# Reading a helical minibinder against a DUF4426 domain

## The starting design and how it sits

The target is a DUF4426 domain-containing protein from a gammaproteobacterium.

Target sequence: MKHFVWISLLYSSQVYCQQVQNWKDYDIHYSTFSSKLIPVDVATAHNIVRAENRIIINVSIRKKEVPVSAEIRGTAFNLLSQEIELTFTEVREQQAIYYIASQIVNEKDTVSLQIFIKPKPEKDTYKLEFTRQYY

The binder is a 90-residue helical minibinder.

Starting sequence: GRSLFRFFFRRFARAARRAGIDVKPVRRFFRFAESVLRSRDERARRFLRREFERLQRRLRRGGKKPRKRAYRLLFLFFLFFIEILQERAQ

Modelled complex:
Amino acid sequence: MKHFVWISLLYSSQVYCQQVQNWKDYDIHYSTFSSKLIPVDVATAHNIVRAENRIIINVSIRKKEVPVSAEIRGTAFNLLSQEIELTFTEVREQQAIYYIASQIVNEKDTVSLQIFIKPKPEKDTYKLEFTRQYY
Amino acid sequence: GRSLFRFFFRRFARAARRAGIDVKPVRRFFRFAESVLRSRDERARRFLRREFERLQRRLRRGGKKPRKRAYRLLFLFFLFFIEILQERAQ
């Protein structure tokens, strides 16, 4: 009984906020994952380095389920407040548009991400901020 | 979600036909992937990942140099698949 409650509290403390941000009529989907999850042949074809200490940052913008292209730039900050510029590459095929950046992360580090997203033809820029911990 | 899922199925099926590859494994994969969307089963996730790797190899076994579009479609679907899994893990 108490183990079940304790496990539930652990899941609650690890509840991740939205991986979708709503801004105006846009849904901004974002995620991070290990670069080693990308199949080898796919990573090679897209010039992505697979490594234990390298994550992928993915952003996809949609307006009412329709993908939207955008100007995207960003910065990563580690625990030492060192700034690293993120370079986003567009991967697109008709109705699917994703923006991908790669970032080195240190063991037991916290990485803060600041991503600026300007969907076309918007005049305004949305600031997406989030933090990830790596063990 | 569902419309993008249908888009990927149609694109992969078209790619398989152009490569001379049987469409049945593609259809089975996408039906199973749709089932995983309705489930939180960890075994189903591992099985789906293995099935995706098998599908990738079949597209490569077409005997011809892989087209950039095929790898782009594989990458786009992979990104979509991760998105779904992470959203459902909330």

Helix 4 of the binder does most of the touching. Its Phe75, Phe78, Leu79 and Ile82 lie against a greasy surface on the target that includes Phe33, Leu37, Ile38, Val42 and Ile100. Around that core are polar contacts: binder Arg72 and Arg11 pair with target Glu93, binder Glu83 with target Arg62, and binder Arg60 with target Asp41. Helix 1 adds Phe7 and Phe8, near target residues 93 to 96, and helix 3 adds Phe52, against target Pro39.

Structures and outcomes alike come from a computer model's judgment of the interface; nothing here is measured. Each design is compared with the parent, the best design so far.

## Helix 4 over the greasy surface

What happens if helix 4 takes three changes at once: phenylalanine 78 to tyrosine, phenylalanine 80 to proline and glutamate 87 to alanine? The design is predicted to bind far worse, and the parent stays. Phe78 sits against target Phe33, Leu37, Ile38 and Pro39, while Phe80 and Glu87 only graze Tyr98 and Val20. The model finds no reliable placement for the new version. Proline tends to break helices, which may contribute, but the three changes cannot be separated.

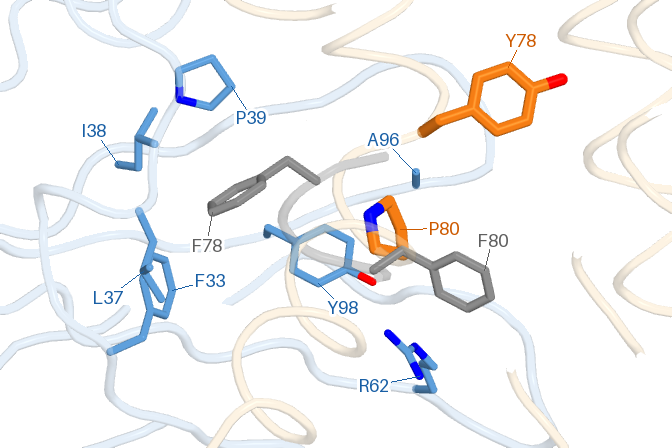
Phenylalanine 78 to tyrosine and phenylalanine 80 to proline, with the old side chains in gray, the new ones in orange and target residues including Phe33, Leu37, Ile38, Pro39 and Tyr98 in blue, the variant laid onto the earlier pose. Dashes in these pictures mark polar contacts in a single prediction; the discussion ignores those that don't recur across predictions.

Can the helix trade charge for grease, with arginine 72 to phenylalanine and isoleucine 82 to leucine? This pair is computed to be strongly unfavorable, so the parent is kept. Arg72 packs on target Val91, bonds to the backbone of Arg92 and forms a salt bridge with Glu93; Ile82 packs on Phe33. The variant's own contacts can't be read with confidence. One likely factor is that phenylalanine's side chain cannot hydrogen bond to the Arg92 backbone.

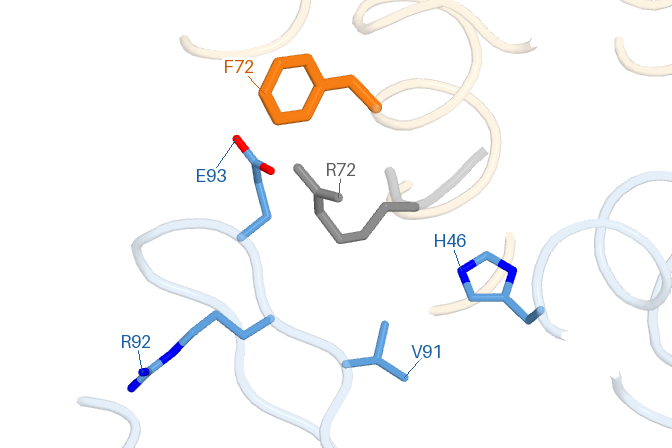
Arginine 72 to phenylalanine beside target His46, Val91, Arg92 and Glu93, the variant laid onto the earlier pose.

## The edges: helix 1 and helix 3

Would more bulk on helix 1 and a charge on helix 3 help, through leucine 4 to phenylalanine and glutamine 56 to lysine? The design is predicted to bind worse, though not drastically, and it is set aside. Leu4 had brushed target Arg62, Gln95, Ala96 and Tyr98; Phe4 reaches only Gln95. Lys56 keeps a light touch on Pro39 but leaves Asp41 and Val42, and binder Phe7 loses its packing on Glu93. The larger side chains seem to fit less well here, though which one matters more is unclear.

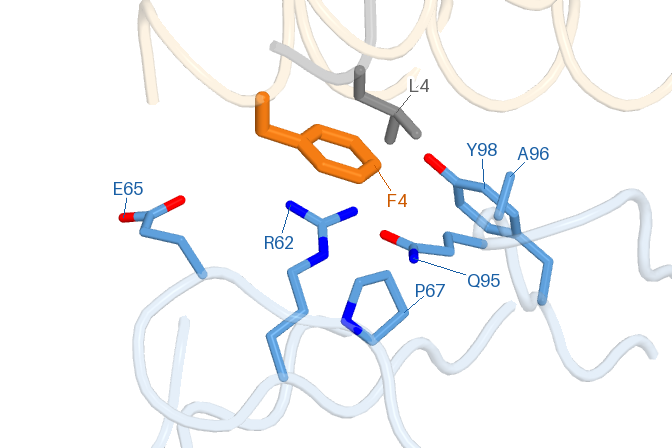
Leucine 4 to phenylalanine, with target Arg62, Gln95, Ala96 and Tyr98 among the residues drawn.

## The middle of helix 4

How does the greasy surface take a polar side chain, with phenylalanine 78 to asparagine alongside arginine 69 to glycine? Together these are computed to be far less favorable than the parent, which remains in place. Phe78 had filled the space among target Phe33, Leu37, Ile38 and Pro39, while Arg69 only skimmed Glu93. No trustworthy pose emerges. Asparagine is small and polar, a probable mismatch for such greasy neighbors, though glycine may also loosen the helix.

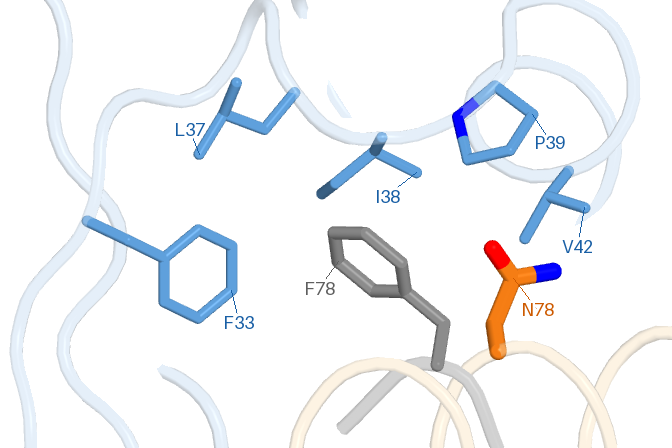
Phenylalanine 78 to asparagine near target Phe33, Leu37, Ile38, Pro39 and Val42, the variant laid onto the earlier pose.

What if arginine 72 becomes histidine and phenylalanine 75 becomes glutamine? This design is predicted to bind far worse and is not carried forward. Phe75 packs on target Ile38, Val42, His46, Ile48, Val91 and Ile100, one of the broadest contacts in the interface. Where the variant sits is uncertain. Putting a polar glutamine among mostly greasy residues is a plausible cause, but the histidine came with it.

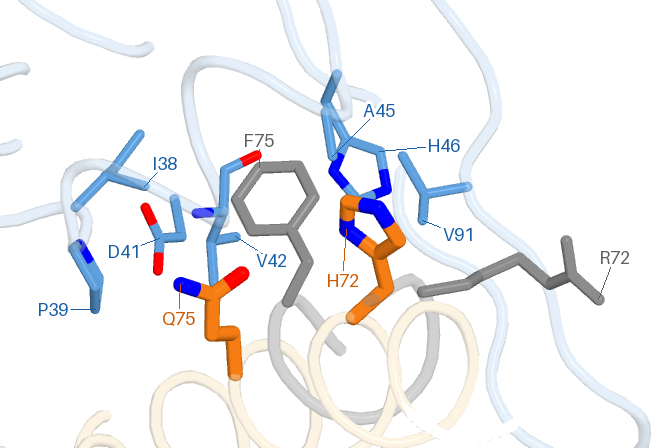
Phenylalanine 75 to glutamine and arginine 72 to histidine, with target Ile38, Val42, His46 and Val91 among the residues drawn, the variant laid onto the earlier pose.

Can the charged pairs be given up, with arginine 11 to leucine, isoleucine 82 to phenylalanine and glutamate 83 to serine? The combination is computed to be highly unfavorable, and the parent holds. Arg11 pairs with target Glu93, and Glu83 pairs with Arg62 while bonding to His29 and Tyr98. Neither leucine nor serine can form those salt bridges, which may explain part of the drop. The model offers no dependable view of the new contacts.

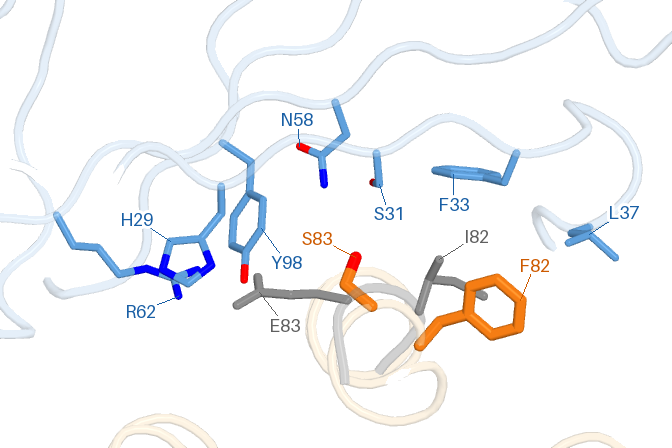
Glutamate 83 to serine and isoleucine 82 to phenylalanine, with target His29, Phe33, Arg62 and Tyr98 among the residues drawn, the variant laid onto the earlier pose.

Does a larger ring suit the next turn, with leucine 79 to tyrosine and, in the tail, glutamine 90 to histidine? It is predicted to bind far worse, leaving the parent unchanged. Leu79 packs on target Phe33, Tyr98 and Ile100, whereas Gln90 merely grazes Gln18 and Gln19. The new arrangement is unresolved. Tyrosine's extra size and hydroxyl may not fit where leucine was snug.

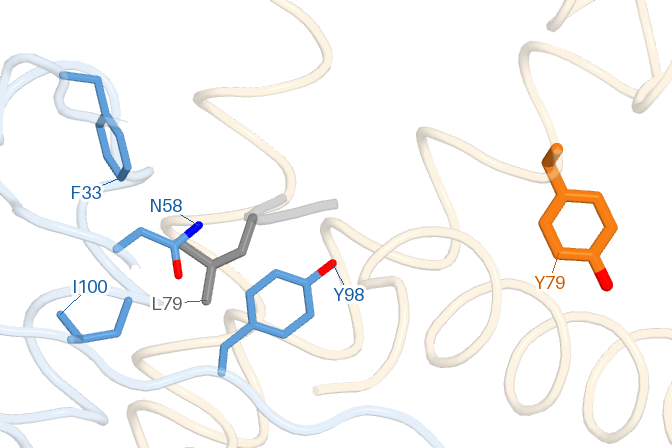
Leucine 79 to tyrosine beside target Phe33, Asn58, Tyr98 and Ile100, the variant laid onto the earlier pose.

## The strand at Arg92 and Glu93

What does histidine at position 72 do when phenylalanine 75 stays, and arginine 2 becomes glutamate? Arginine 72 to histidine with arginine 2 to glutamate is computed to be far more favorable, and both changes carry forward into a new parent. His72 gives up the salt bridge with target Glu93 and the packing on Val91, but keeps the bond to the Arg92 backbone. Residue 2 touches nothing steadily before or after. Elsewhere, Leu4 now packs on Gln95, Glu53 on Pro39, and Gln56 bonds to the Val40 backbone. These contacts don't fully explain so large a gain, nor say which change drives it.

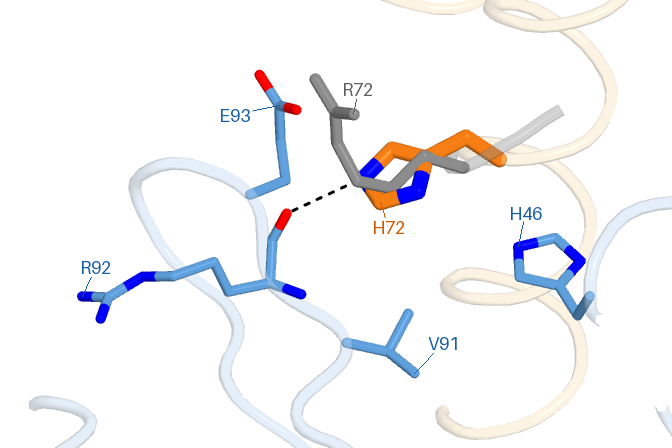
Arginine 72 to histidine beside target His46, Val91, Arg92 and Glu93.

Can three contact residues be retuned together: phenylalanine 7 to tyrosine, glutamine 56 to alanine and phenylalanine 75 to leucine? The design is predicted to bind better, and all three join the parent. Tyr7 still packs on target Glu93 and Gln95. Ala56 loses its bonds to the backbone of Val40, Asp41 and Val42, keeping only light touches. Leu75 gives up Ile38 but holds Val42, His46, Ile48 and Val91, and binder Leu79 gains Asn58. Leucine stays greasy, which probably suits this surface, though the gain can't be assigned to one change.

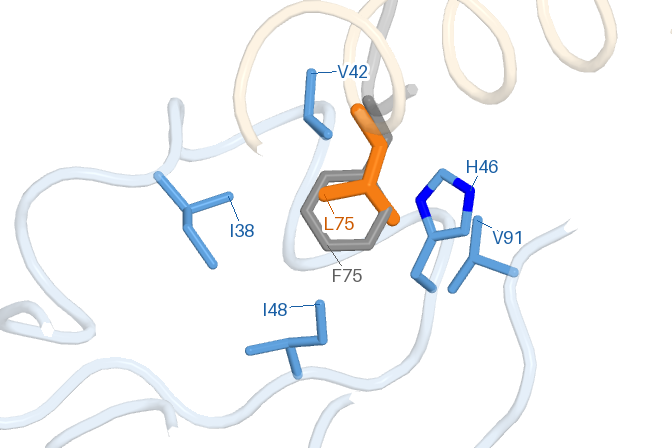
Phenylalanine 75 to leucine among target Ile38, Val42, His46, Ile48 and Val91.

## The end of helix 4, by His29 and Tyr98

Would polar side chains serve here, with phenylalanine 80 to glutamine, glutamate 83 to histidine and, on helix 1, arginine 11 to lysine? The trio is computed to be far less favorable, so the parent stands. Phe80's packing on target Tyr98 becomes a hydrogen bond, and His83 keeps only its packing on His29. Lys11 loses Arg11's contacts with Glu93 and Gln94. Swapping greasy contact for a single polar one may be a poor exchange, but three changes are mixed here.

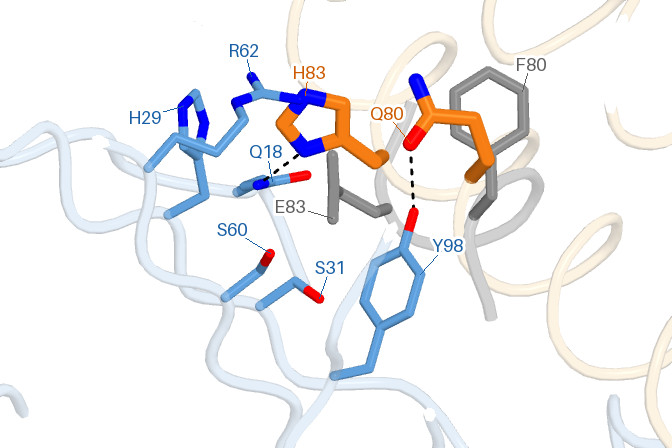
Glutamate 83 to histidine and phenylalanine 80 to glutamine, with target His29, Ser60, Arg62 and Tyr98 among the residues drawn.

Does the picture change if Arg11 stays, and arginine 46 to glutamate joins phenylalanine 80 to glutamine and glutamate 83 to histidine? This design, too, is predicted to bind far worse and is dropped. Residue 46 has no steady target contact in either version, so suspicion falls on the helix 4 pair. Gln80 and His83 make the same contacts as before, and the whole binder shifts, costing Arg49 its hold on Lys36 and Leu37.

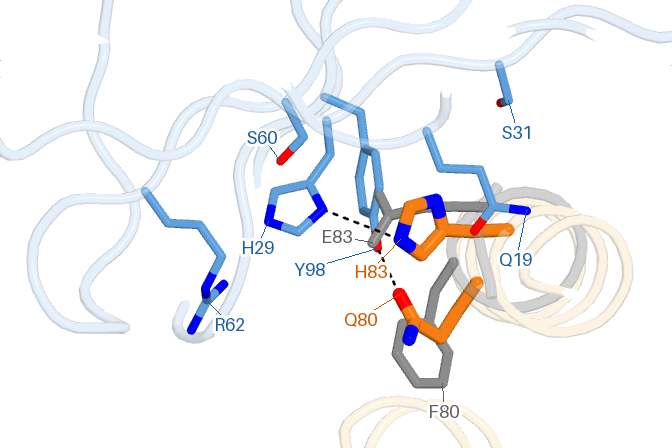
Glutamate 83 to histidine and phenylalanine 80 to glutamine in a second combination, with target Gln19, His29, Arg62 and Tyr98 among the residues drawn.

What if Glu83 is kept, and phenylalanine 80 to glutamine is paired only with proline 25 to alanine? It is computed to be far less favorable, and the parent remains. Residue 25 is away from the target in both versions. Gln80 finds plenty of new partners, bonding and packing with Gln19 and His29, yet the pose shifts and Leu75 loses Ile48. The polar gains apparently don't repay the lost aromatic packing on Tyr98.

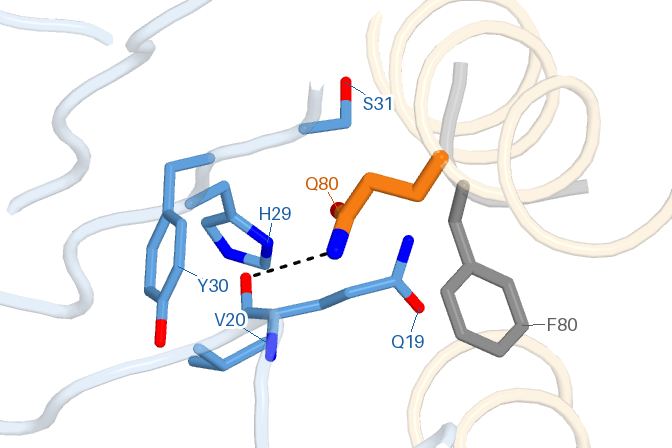
Phenylalanine 80 to glutamine near target Gln19, Val20, His29, Tyr30 and Ser31, the old binder laid onto the new pose.

And with a different quiet partner, alanine 44 to serine, beside phenylalanine 80 to glutamine? Again the prediction is far worse binding, with no change of parent. Ala44 had no steady target contact, so glutamine 80 is the likelier culprit, though the model cannot place this variant confidently.

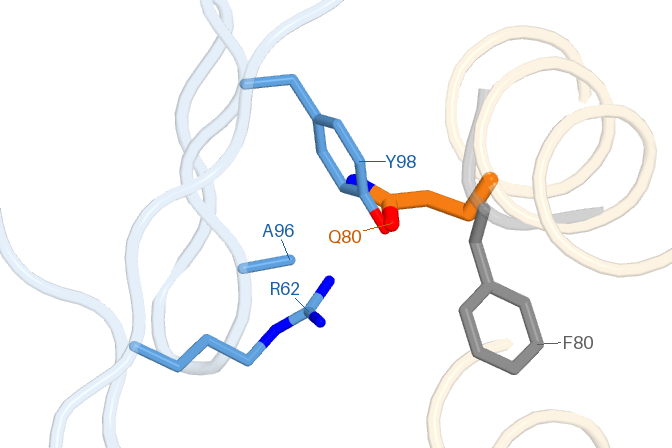
Phenylalanine 80 to glutamine beside target Arg62, Ala96 and Tyr98, the variant laid onto the earlier pose.

## Leu76, Arg49 and Glu83

How much does bulk matter at position 76, with leucine 76 to alanine and glycine 1 to serine? The design is predicted to bind worse, a plain rather than drastic loss, and is not adopted. Leu76 packs on target Val91, Glu93 and Tyr98; Ala76 barely reaches them. His72 gains contact with Val91 and Glu93, but that doesn't compensate. Residue 1 makes no steady contact, so the smaller side chain at 76 is the likely reason.

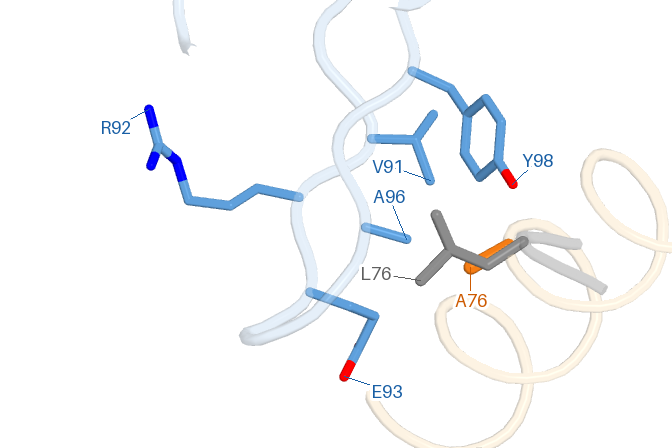
Leucine 76 to alanine beside target Val91, Arg92, Glu93, Ala96 and Tyr98.

Can helix 3 lose a charge, with arginine 49 to alanine, while phenylalanine 80 becomes glutamine and glutamate 83 histidine? The result is computed to be far less favorable, and the parent is retained. Arg49 bonds to the Lys36 backbone and packs on Leu37, but sits near the like-charged Arg50; Ala49 makes none of these contacts. Since the helix 4 pair has already accompanied large losses, this says little about Arg49 itself.

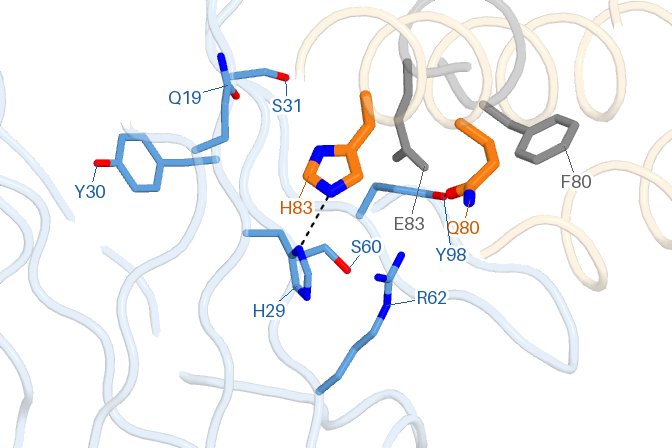
Glutamate 83 to histidine and phenylalanine 80 to glutamine in a third combination, with target Gln19, His29, Ser60, Arg62 and Tyr98 among the residues drawn.

What about gentler swaps: arginine 49 to serine, leucine 75 to phenylalanine and glutamate 83 to glutamine? The design is predicted to bind about as well as the parent, which keeps its place. Ser49 barely touches Leu37. Phe75 regains Ile38 while keeping Leu75's other contacts. Gln83 loses the Arg62 salt bridge but still packs on His29 and bonds to Ser60. Glutamine is close to glutamate in size and shape, which may be why the swap is tolerated, unless one change is masking another.

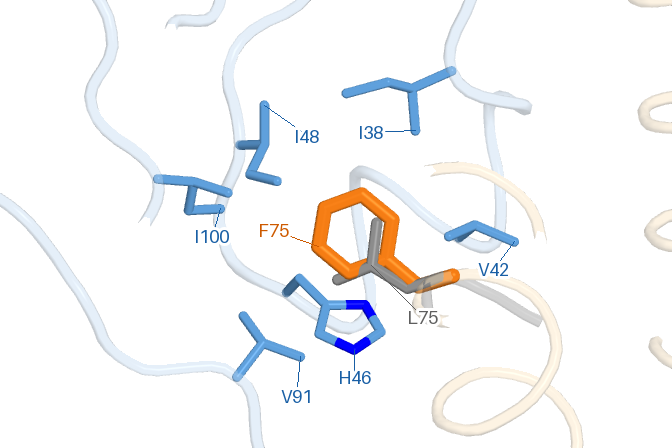
Leucine 75 to phenylalanine among target Ile38, Val42, His46, Ile48, Val91 and Ile100.

Finally for position 83, what does histidine do when Phe80 is intact, with glutamate 83 to histidine and lysine 24 to arginine? It is computed to be far less favorable, and the parent is unchanged. Lys24 had no steady target contact, which points toward histidine 83. The contacts after the change are uncertain, but histidine's ring is a poor copy of glutamate's shape.

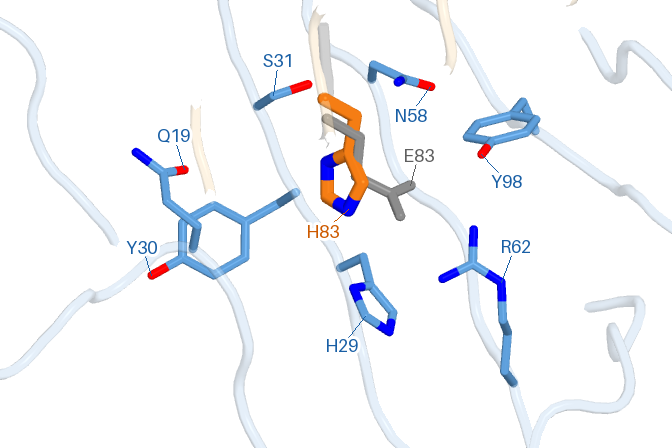
Glutamate 83 to histidine, with target His29, Ser31, Arg62 and Tyr98 among the residues drawn, the variant laid onto the earlier pose.

The best design overall is therefore the starting one plus five changes: arginine 2 to glutamate, phenylalanine 7 to tyrosine, glutamine 56 to alanine, arginine 72 to histidine and phenylalanine 75 to leucine. It is predicted to bind far better than the start.

Best sequence: GESLFRYFFRRFARAARRAGIDVKPVRRFFRFAESVLRSRDERARRFLRREFERLARRLRRGGKKPRKRAYHLLLLFFLFFIEILQERAQ

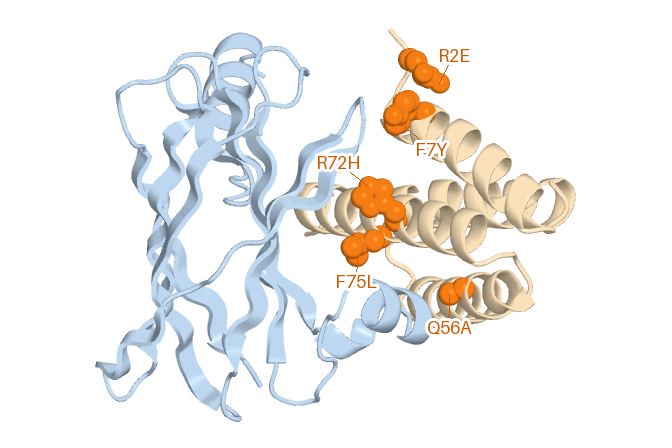
The whole final complex, with the target in pale blue, the binder in pale orange and the side chains that differ from the start as orange spheres.

## What this target wants from a binder

The predictions favor a greasy face on helix 4. Position 75 accepts leucine or phenylalanine, while glutamine appeared only in a design that fared far worse. Keep phenylalanine at 78 and leucine at 79, since the polar or hydroxyl-bearing replacements tried there all came in failing combinations. Position 76 wants leucine's bulk, and 80 wants phenylalanine: every design with glutamine there is predicted to be far worse.

Polar contacts belong around that face. At 83, glutamate is the safe choice, glutamine looks tolerable and histidine should be avoided. At 72, histidine works in the best design, so the arginine salt bridge isn't essential. Arginine 11 is worth keeping for target Glu93, though its replacements were never tested alone.

Helix 1 and helix 3 leave more room. Tyrosine at 7 and alanine at 56 both sit in the best design, and arginine 49 may be dispensable. Avoid proline within helix 4, and be wary of polar side chains facing the target's greasy surface, even when they gain hydrogen bonds.